The target was FliS, a flagellar secretion chaperone from Paenibacillus: MEQRAQNHYMTTQVQTASPGELTLMLYNGCIKFVKLAKSSIEQAKPDDKHQHIVRAQNIIEELQVTLNMEYDISKNLFSLYDYMLHLLNQSDMRKDVEPLIECLGLLTGLRDTWGEAVKEVKLNNKVSI

The starting binder was a nanobody, numbered here sequentially along its chain: QVQLVESGGGSVQAGGSLRLSCAASGSISSFNRMGWYRQAPGKQRELVAAIKNDGKTGYADFVKGRFTISRDNAKNTVYLQMNSLKPEDTAVYYCKAVTSFTADDIYLDSYWGQGTQVTVSS

Modelled complex:
């Protein structure tokens, strides 16, 4: 079966991604798990819901740990990530989709902003000689 | 599966020092990162410090300059050196290990230790 090839491919993508590309991959992964958590609540599957929330939280913590805290924007992002972790905890404890909807909005905005930034860097690098 | 055992907690007076240890039952070099979190009564658990497999460290803003995270891969142990302790540092401190990315998607699984109490009296 293709699972070992898929495992190798994903591991390679992560190992070769630029820091901006890895951040985008992390946002997309987090969005996926928050959506899965929402679906799990709607289907009354609490064990699946908890697993998806933990995976989303682990991704947000990865983003948090990589911040360079010497910049004021990083302090603001750190606090925003703390708020998102709080939303995920509330959803997990209460089996409530409303905190997930708010978290998705924040994640989507961050993902779109980073996606544009990564695209601009790549265009500038290709133009440089 | 992976077991994490914290030690080194205890009671100290303000200004004192403690060194926390987190011993893992398996190789810590295979984890994407390890870290220390704390939870005071009535508060949410919060990041204190983390160290990635490439050696990069991250600290919560409230701990910068007072705490140092380090690791010893040969002993499969992560340390948190805590200096200049304040009463607001009183909490249960948890070790966390976060796995490498899995084959299916970008996601990270995690393991937690049982926690060790740190109490700082004024």

The site was mostly helical. On the target, acidic Glu61 and Glu62 lay between Asn58 and Val65, near basic Arg55 and a hydrophobic patch including Val14, Met25 and Leu26. All three nanobody binding loops (CDR1, CDR2 and CDR3) made contact, as did some framework residues.

Every structure, gain, loss and neutral result here was computed, not measured. Each variant was built on and compared with the baseline, the best design up to that point.

## D105Y

Asp105 in CDR3 formed a salt bridge with target Lys32. With D105Y, computed binding stayed about level, and the baseline was retained. The tyrosine only grazed target Lys32 and Phe33, suggesting that the bridge was dispensable.

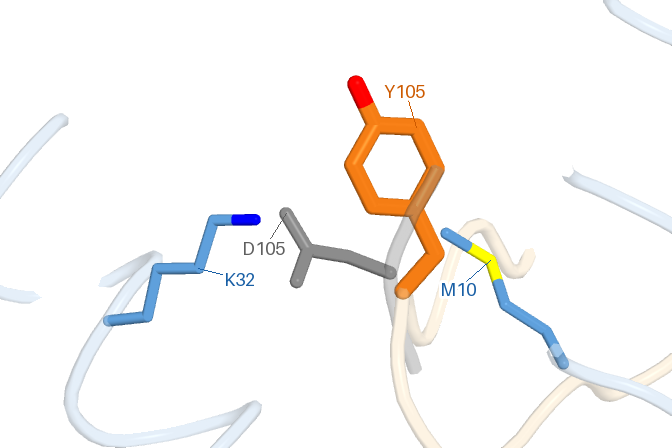
D105Y, with the old side chain in gray, the new one in orange, and target Met10 and Lys32 in blue. Dashes in these pictures mark polar contacts in a single prediction; the text follows the consensus of the predictions, so the two can differ.

## K96T

K96T replaced a CDR3 lysine that hydrogen-bonded to target Asn58 and paired with Glu61. The variant ranked far worse. Threonine made no lasting contact, probably because it lacked lysine's reach and charge.

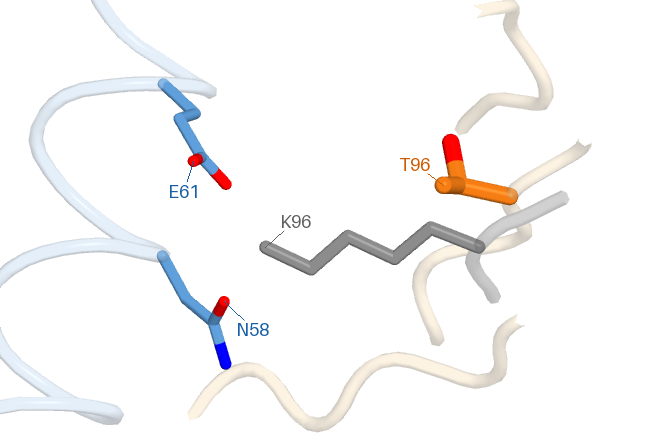
K96T beside target Asn58 and Glu61.

## R33E and K52N

Arg33 in CDR1 formed salt bridges with target Glu61 and Glu62 and hydrogen-bonded to the Asn58 backbone. Lys52 in CDR2 also paired with target Glu62. Together, R33E and K52N were strongly disfavored by the calculation. No reliable binding pose emerged, plausibly because two positive charges were lost and a negative one added beside the glutamates.

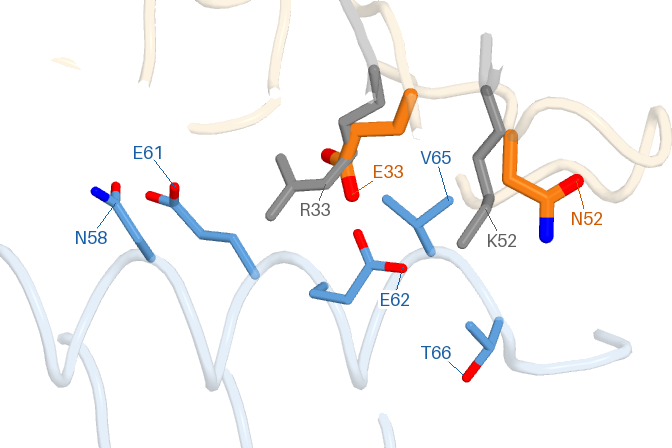
R33E and K52N with target Asn58, Glu61 and Glu62.

## K56I and G58A

In CDR2, Lys56 had no stable contact and Gly58 only brushed target Val65. Combining K56I and G58A gave a better predicted binder, which became the baseline. Ala58 packed against target Val65 and Ile56 touched it lightly. Added hydrophobic contact may have outweighed some packing lost elsewhere, though neither substitution was tested alone.

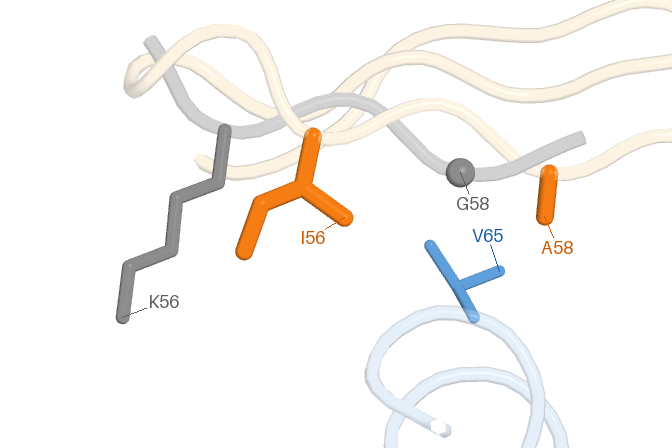
K56I and G58A around target Val65.

## N32Y and K52R

Asn32 in CDR1 hydrogen-bonded to target Glu62, while the nanobody's Lys52 paired with that glutamate and lay against target Val65 and Thr66. Computed binding went down with N32Y and K52R. Both new residues still engaged Glu62, but the nanobody's Arg33 lost its bridge to target Glu61. The larger side chains may have disturbed this polar network.

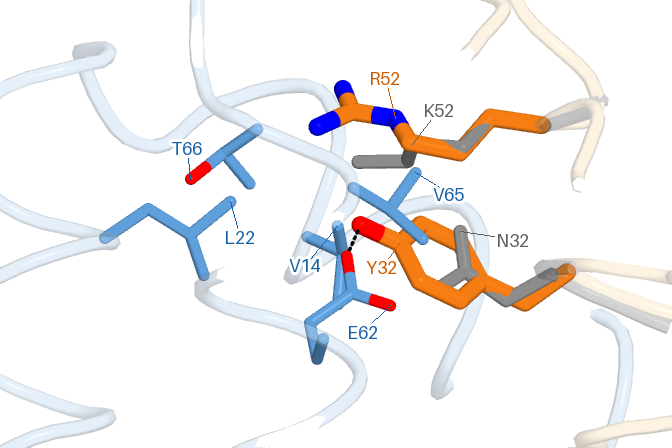
N32Y and K52R near target Glu62, Val65 and Thr66, with the old binder overlaid on the new pose.

## Y107L and D109R

In CDR3, Tyr107 rested against target Phe33 and Arg55, and Asp109 formed a salt bridge with that arginine. Y107L with D109R was expected to reduce affinity. Leu107 barely reached target Arg55, and Arg109 only skimmed target Asn58. Reversing the charge opposite an arginine was a likely cost.

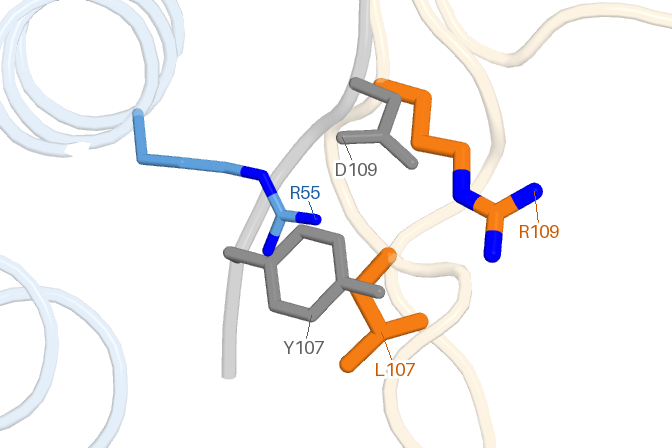
Y107L and D109R near target Arg55, with the old binder overlaid on the new pose.

## T57P and S110R

Thr57 in CDR2 lightly touched target Val65, and Ser110 in CDR3 hydrogen-bonded to target Asn58. The variant carrying T57P and S110R ranked far worse and could not be placed with confidence. Proline may have distorted its loop, or arginine may have overfilled the serine's space.

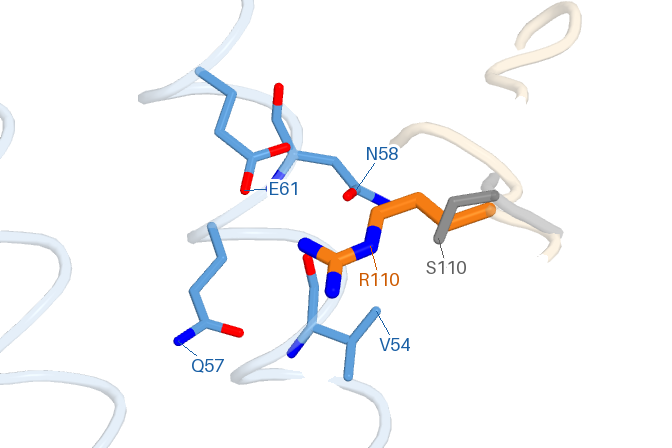
S110R near target Val54, Gln57, Asn58 and Glu61, with the variant overlaid on the earlier pose.

## K52L and A58V

K52L replaced the CDR2 lysine paired with target Glu62, and A58V enlarged the alanine against target Val65. Computed binding fell sharply. The pose was uncertain, so a lost salt bridge and crowding by the branched valine remained only possible explanations.

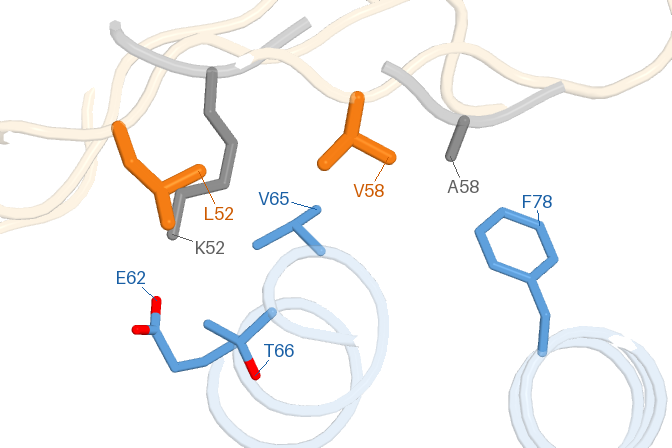
K52L and A58V with target Glu62, Val65, Thr66 and Phe78.

## R33M and L108I

The nanobody's Arg33 bridged both target glutamates. Leu108 in CDR3 packed against target Asn58, Ile59 and Glu62, and its backbone hydrogen-bonded to Asn58. R33M plus L108I made a much poorer predicted binder. Ile108 lost only the Glu62 contact, while Met33 still lay against target Glu61 and Val65, suggesting that packing could not replace arginine's polar bonds.

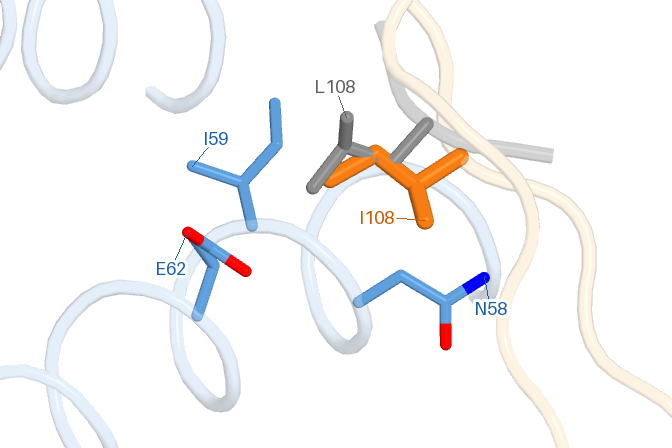
L108I against target Asn58, Ile59 and Glu62.

## R33L and A58H

R33L changed the same glutamate-binding arginine, and A58H replaced the CDR2 alanine on target Val65. The calculation strongly disfavored the pair. Leu33 retained only target Val65, His58 met target Phe78 instead, and two framework residues lost contacts. The missing positive charge again seemed a likely contributor.

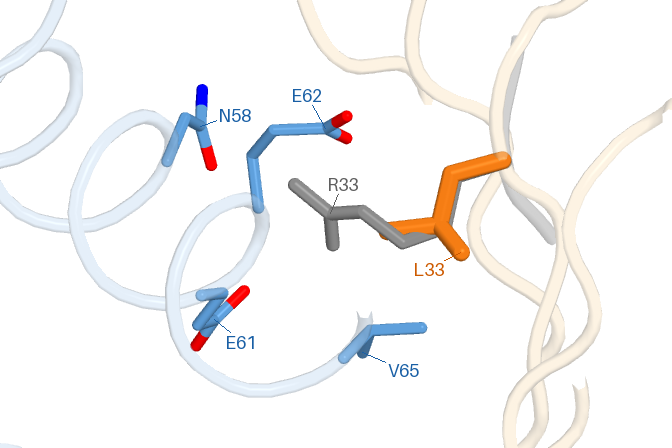
R33L with target Asn58, Glu61, Glu62 and Val65.

## R33N and D109H

R33N and D109H replaced the nanobody's salt-bridge partners for the target glutamates and Arg55, respectively. This variant ranked far worse. Asn33 hydrogen-bonded to target Glu62, but His109 found no steady partner. The pose shifted and the nanobody's Lys52 lost its salt bridge, hinting that the original charge pairs helped align the interface.

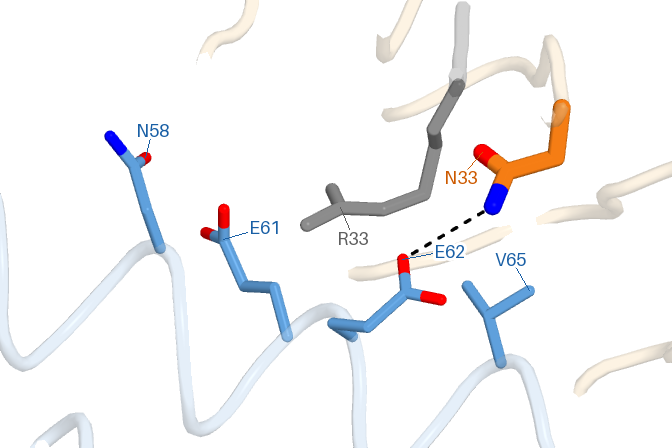
R33N near target Asn58, Glu61, Glu62 and Val65.

## A58Y and D109M

The nanobody's Ala58 sat on target Val65, and its Asp109 paired with target Arg55. A58Y with D109M was expected to reduce affinity substantially. Tyr58 reached target Val65 and Phe78, but Met109 merely grazed target Arg55 and Asn58. The extra packing apparently could not offset the lost bridge.

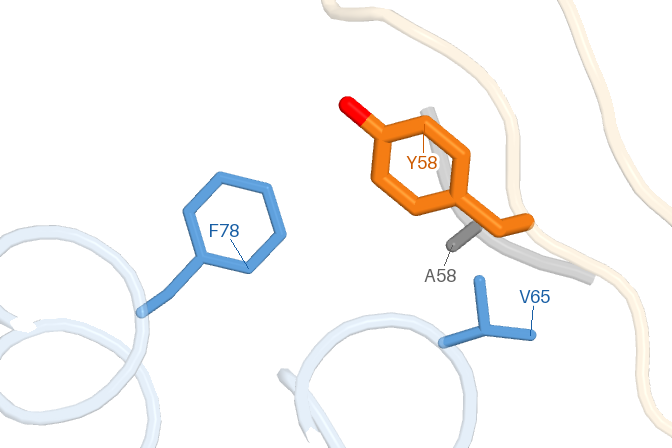
A58Y beside target Val65 and Phe78.

## S100M and L108M

In CDR3, Ser100 had no steady partner, while Leu108 lay against target Asn58, Ile59 and Glu62. Computed binding went up with S100M and L108M, and both entered the baseline. Met108 kept leucine's contacts, including the backbone hydrogen bond, and Met100 made no stable contact in this model. With small gains and losses elsewhere, the contacts did not clearly explain the improvement.

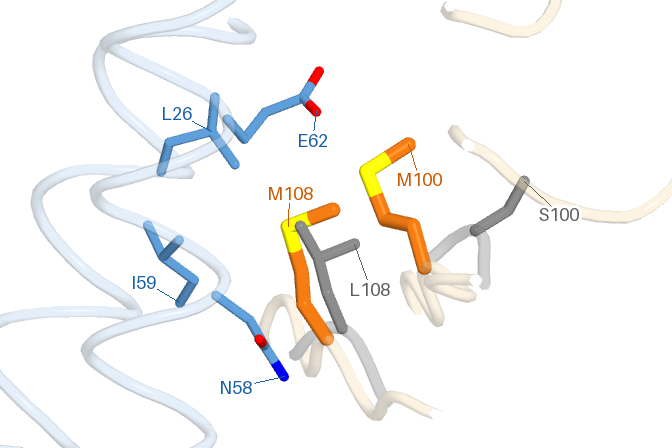
S100M and L108M with target Leu26, Asn58, Ile59 and Glu62.

## Y107V

In this baseline, Tyr107 of CDR3 packed against target Phe33. Y107V was expected to enhance affinity and was carried forward. Valine contacted both target Phe33 and Arg55, and the nanobody's Val98 now met target Asn58. The smaller side chain may have let the loop settle closer.

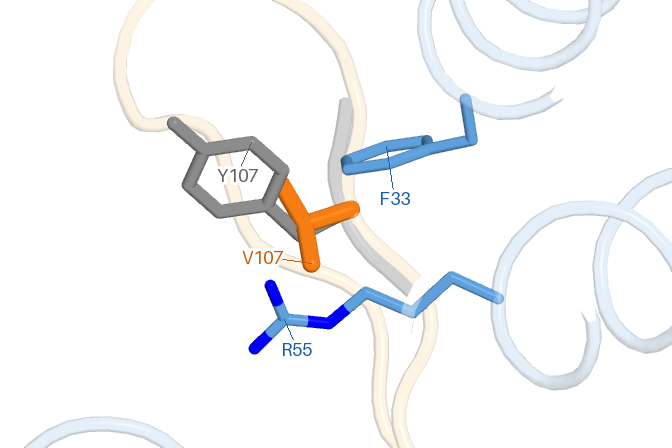
Y107V near target Phe33 and Arg55, with the old binder overlaid on the new pose.

## I106V and S110L

Within CDR3, Ile106 covered target Val14, Met25 and Leu26, and Ser110 hydrogen-bonded to target Asn58. I106V with S110L gave a much poorer predicted binder with no dependable pose. As with S110R, a bulky residue had replaced the small serine, though trimming the isoleucine could also have mattered.

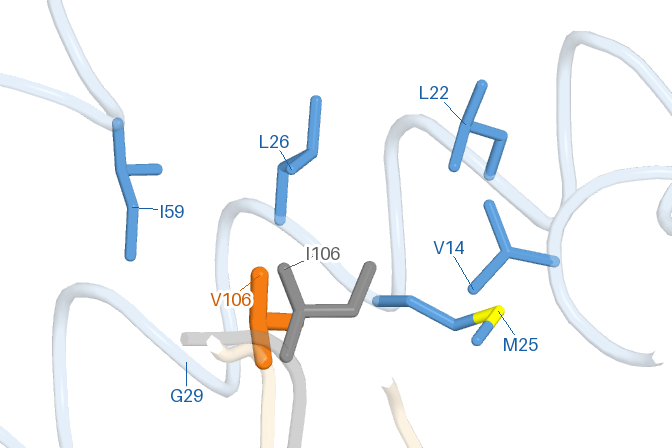
I106V among target Val14, Leu22, Met25 and Leu26.

## M100I and I106Y

Met100 in CDR3 by now touched target Met10, while Ile106 occupied the hydrophobic patch. The combination of M100I and I106Y ranked worse. Ile100 had no lasting contact, and Tyr106 traded target Val14 for Leu22. The nanobody's Val98 and Asp105 also lost packing, suggesting a less snug loop.

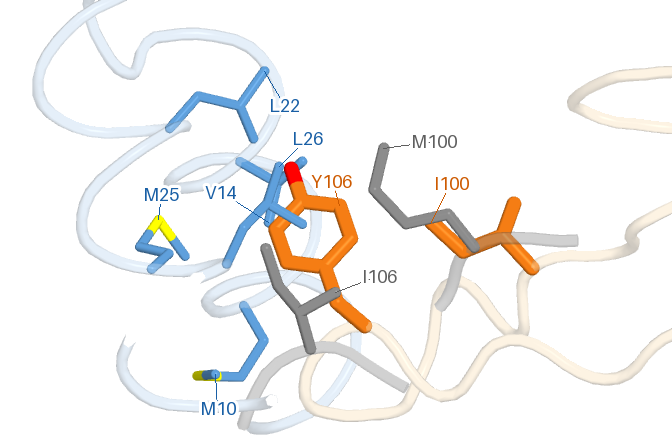
M100I and I106Y with target Met10, Val14, Leu22, Met25 and Leu26.

## T102N

Thr102 in CDR3 brushed target Tyr9, Thr11 and Val14. T102N left computed binding essentially unchanged and was not kept. Asparagine made similarly faint contacts with target Asn7, Gln13 and Met25, consistent with a peripheral position.

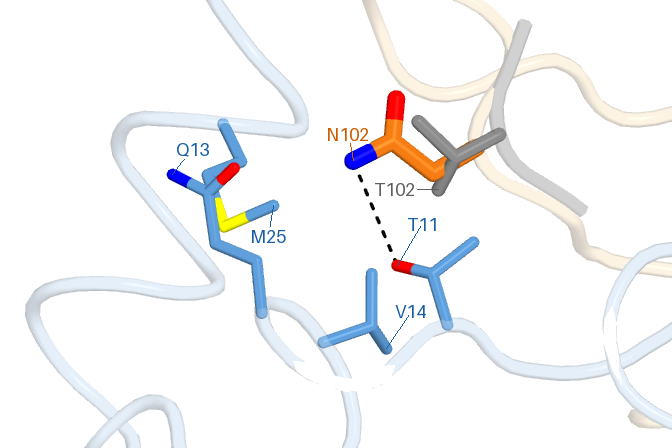
T102N near target Thr11, Gln13, Val14 and Met25.

## T99Y and D109Y

In CDR3, Thr99 had no stable contact, and Asp109 paired with target Arg55. Computed binding dropped steeply with T99Y and D109Y. Tyr99 scarcely touched target Asn7, and Tyr109 lay against target Arg55 without a salt bridge, again pointing to the value of the negative charge.

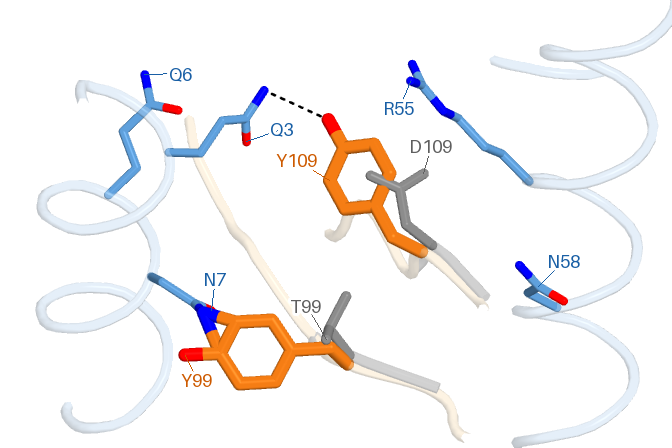
T99Y and D109Y with target Asn7, Arg55 and Asn58.

## What the predictions favored

The best design combined K56I, G58A, S100M, Y107V and L108M, and ranked far better than the start, with a confidently predicted interface: QVQLVESGGGSVQAGGSLRLSCAASGSISSFNRMGWYRQAPGKQRELVAAIKNDGITAYADFVKGRFTISRDNAKNTVYLQMNSLKPEDTAVYYCKAVTMFTADDIVMDSYWGQGTQVTVSS

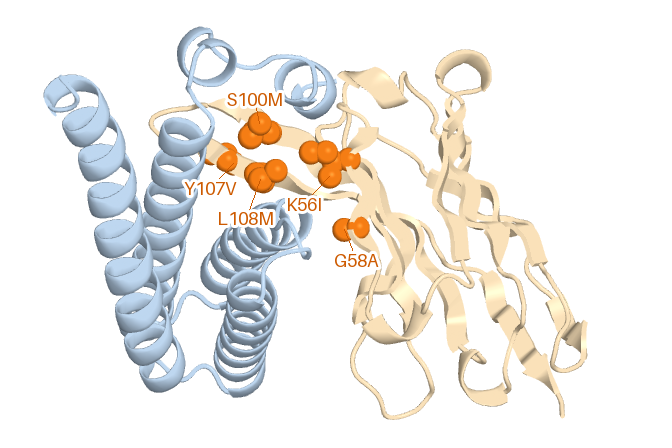
The final complex, with the target in pale blue, the binder in pale orange and the substituted side chains as orange spheres.

The predictions favored matching charges: Arg33, Lys52 and Lys96 on the nanobody facing target Glu61 and Glu62, and Asp109 facing target Arg55. Of these, only Lys96 was changed alone, but every variant altering any of them ranked lower. Hydrogen bonds ran from the nanobody's Asn32, Tyr37 and Ser110 to target Glu62, Glu61 and Asn58, respectively.

Around that polar core, the calculation preferred modestly sized hydrophobic residues on the binder: Ala58 on target Val65, Ile106 on the hydrophobic patch, Val107 on target Phe33 and Met108 on target Ile59. Binder positions 102 and 105 each tolerated a substitution. The changes to avoid, judging mostly from paired substitutions, were neutralizing or reversing the core charges and adding bulk at binder positions 58, 106 or 110.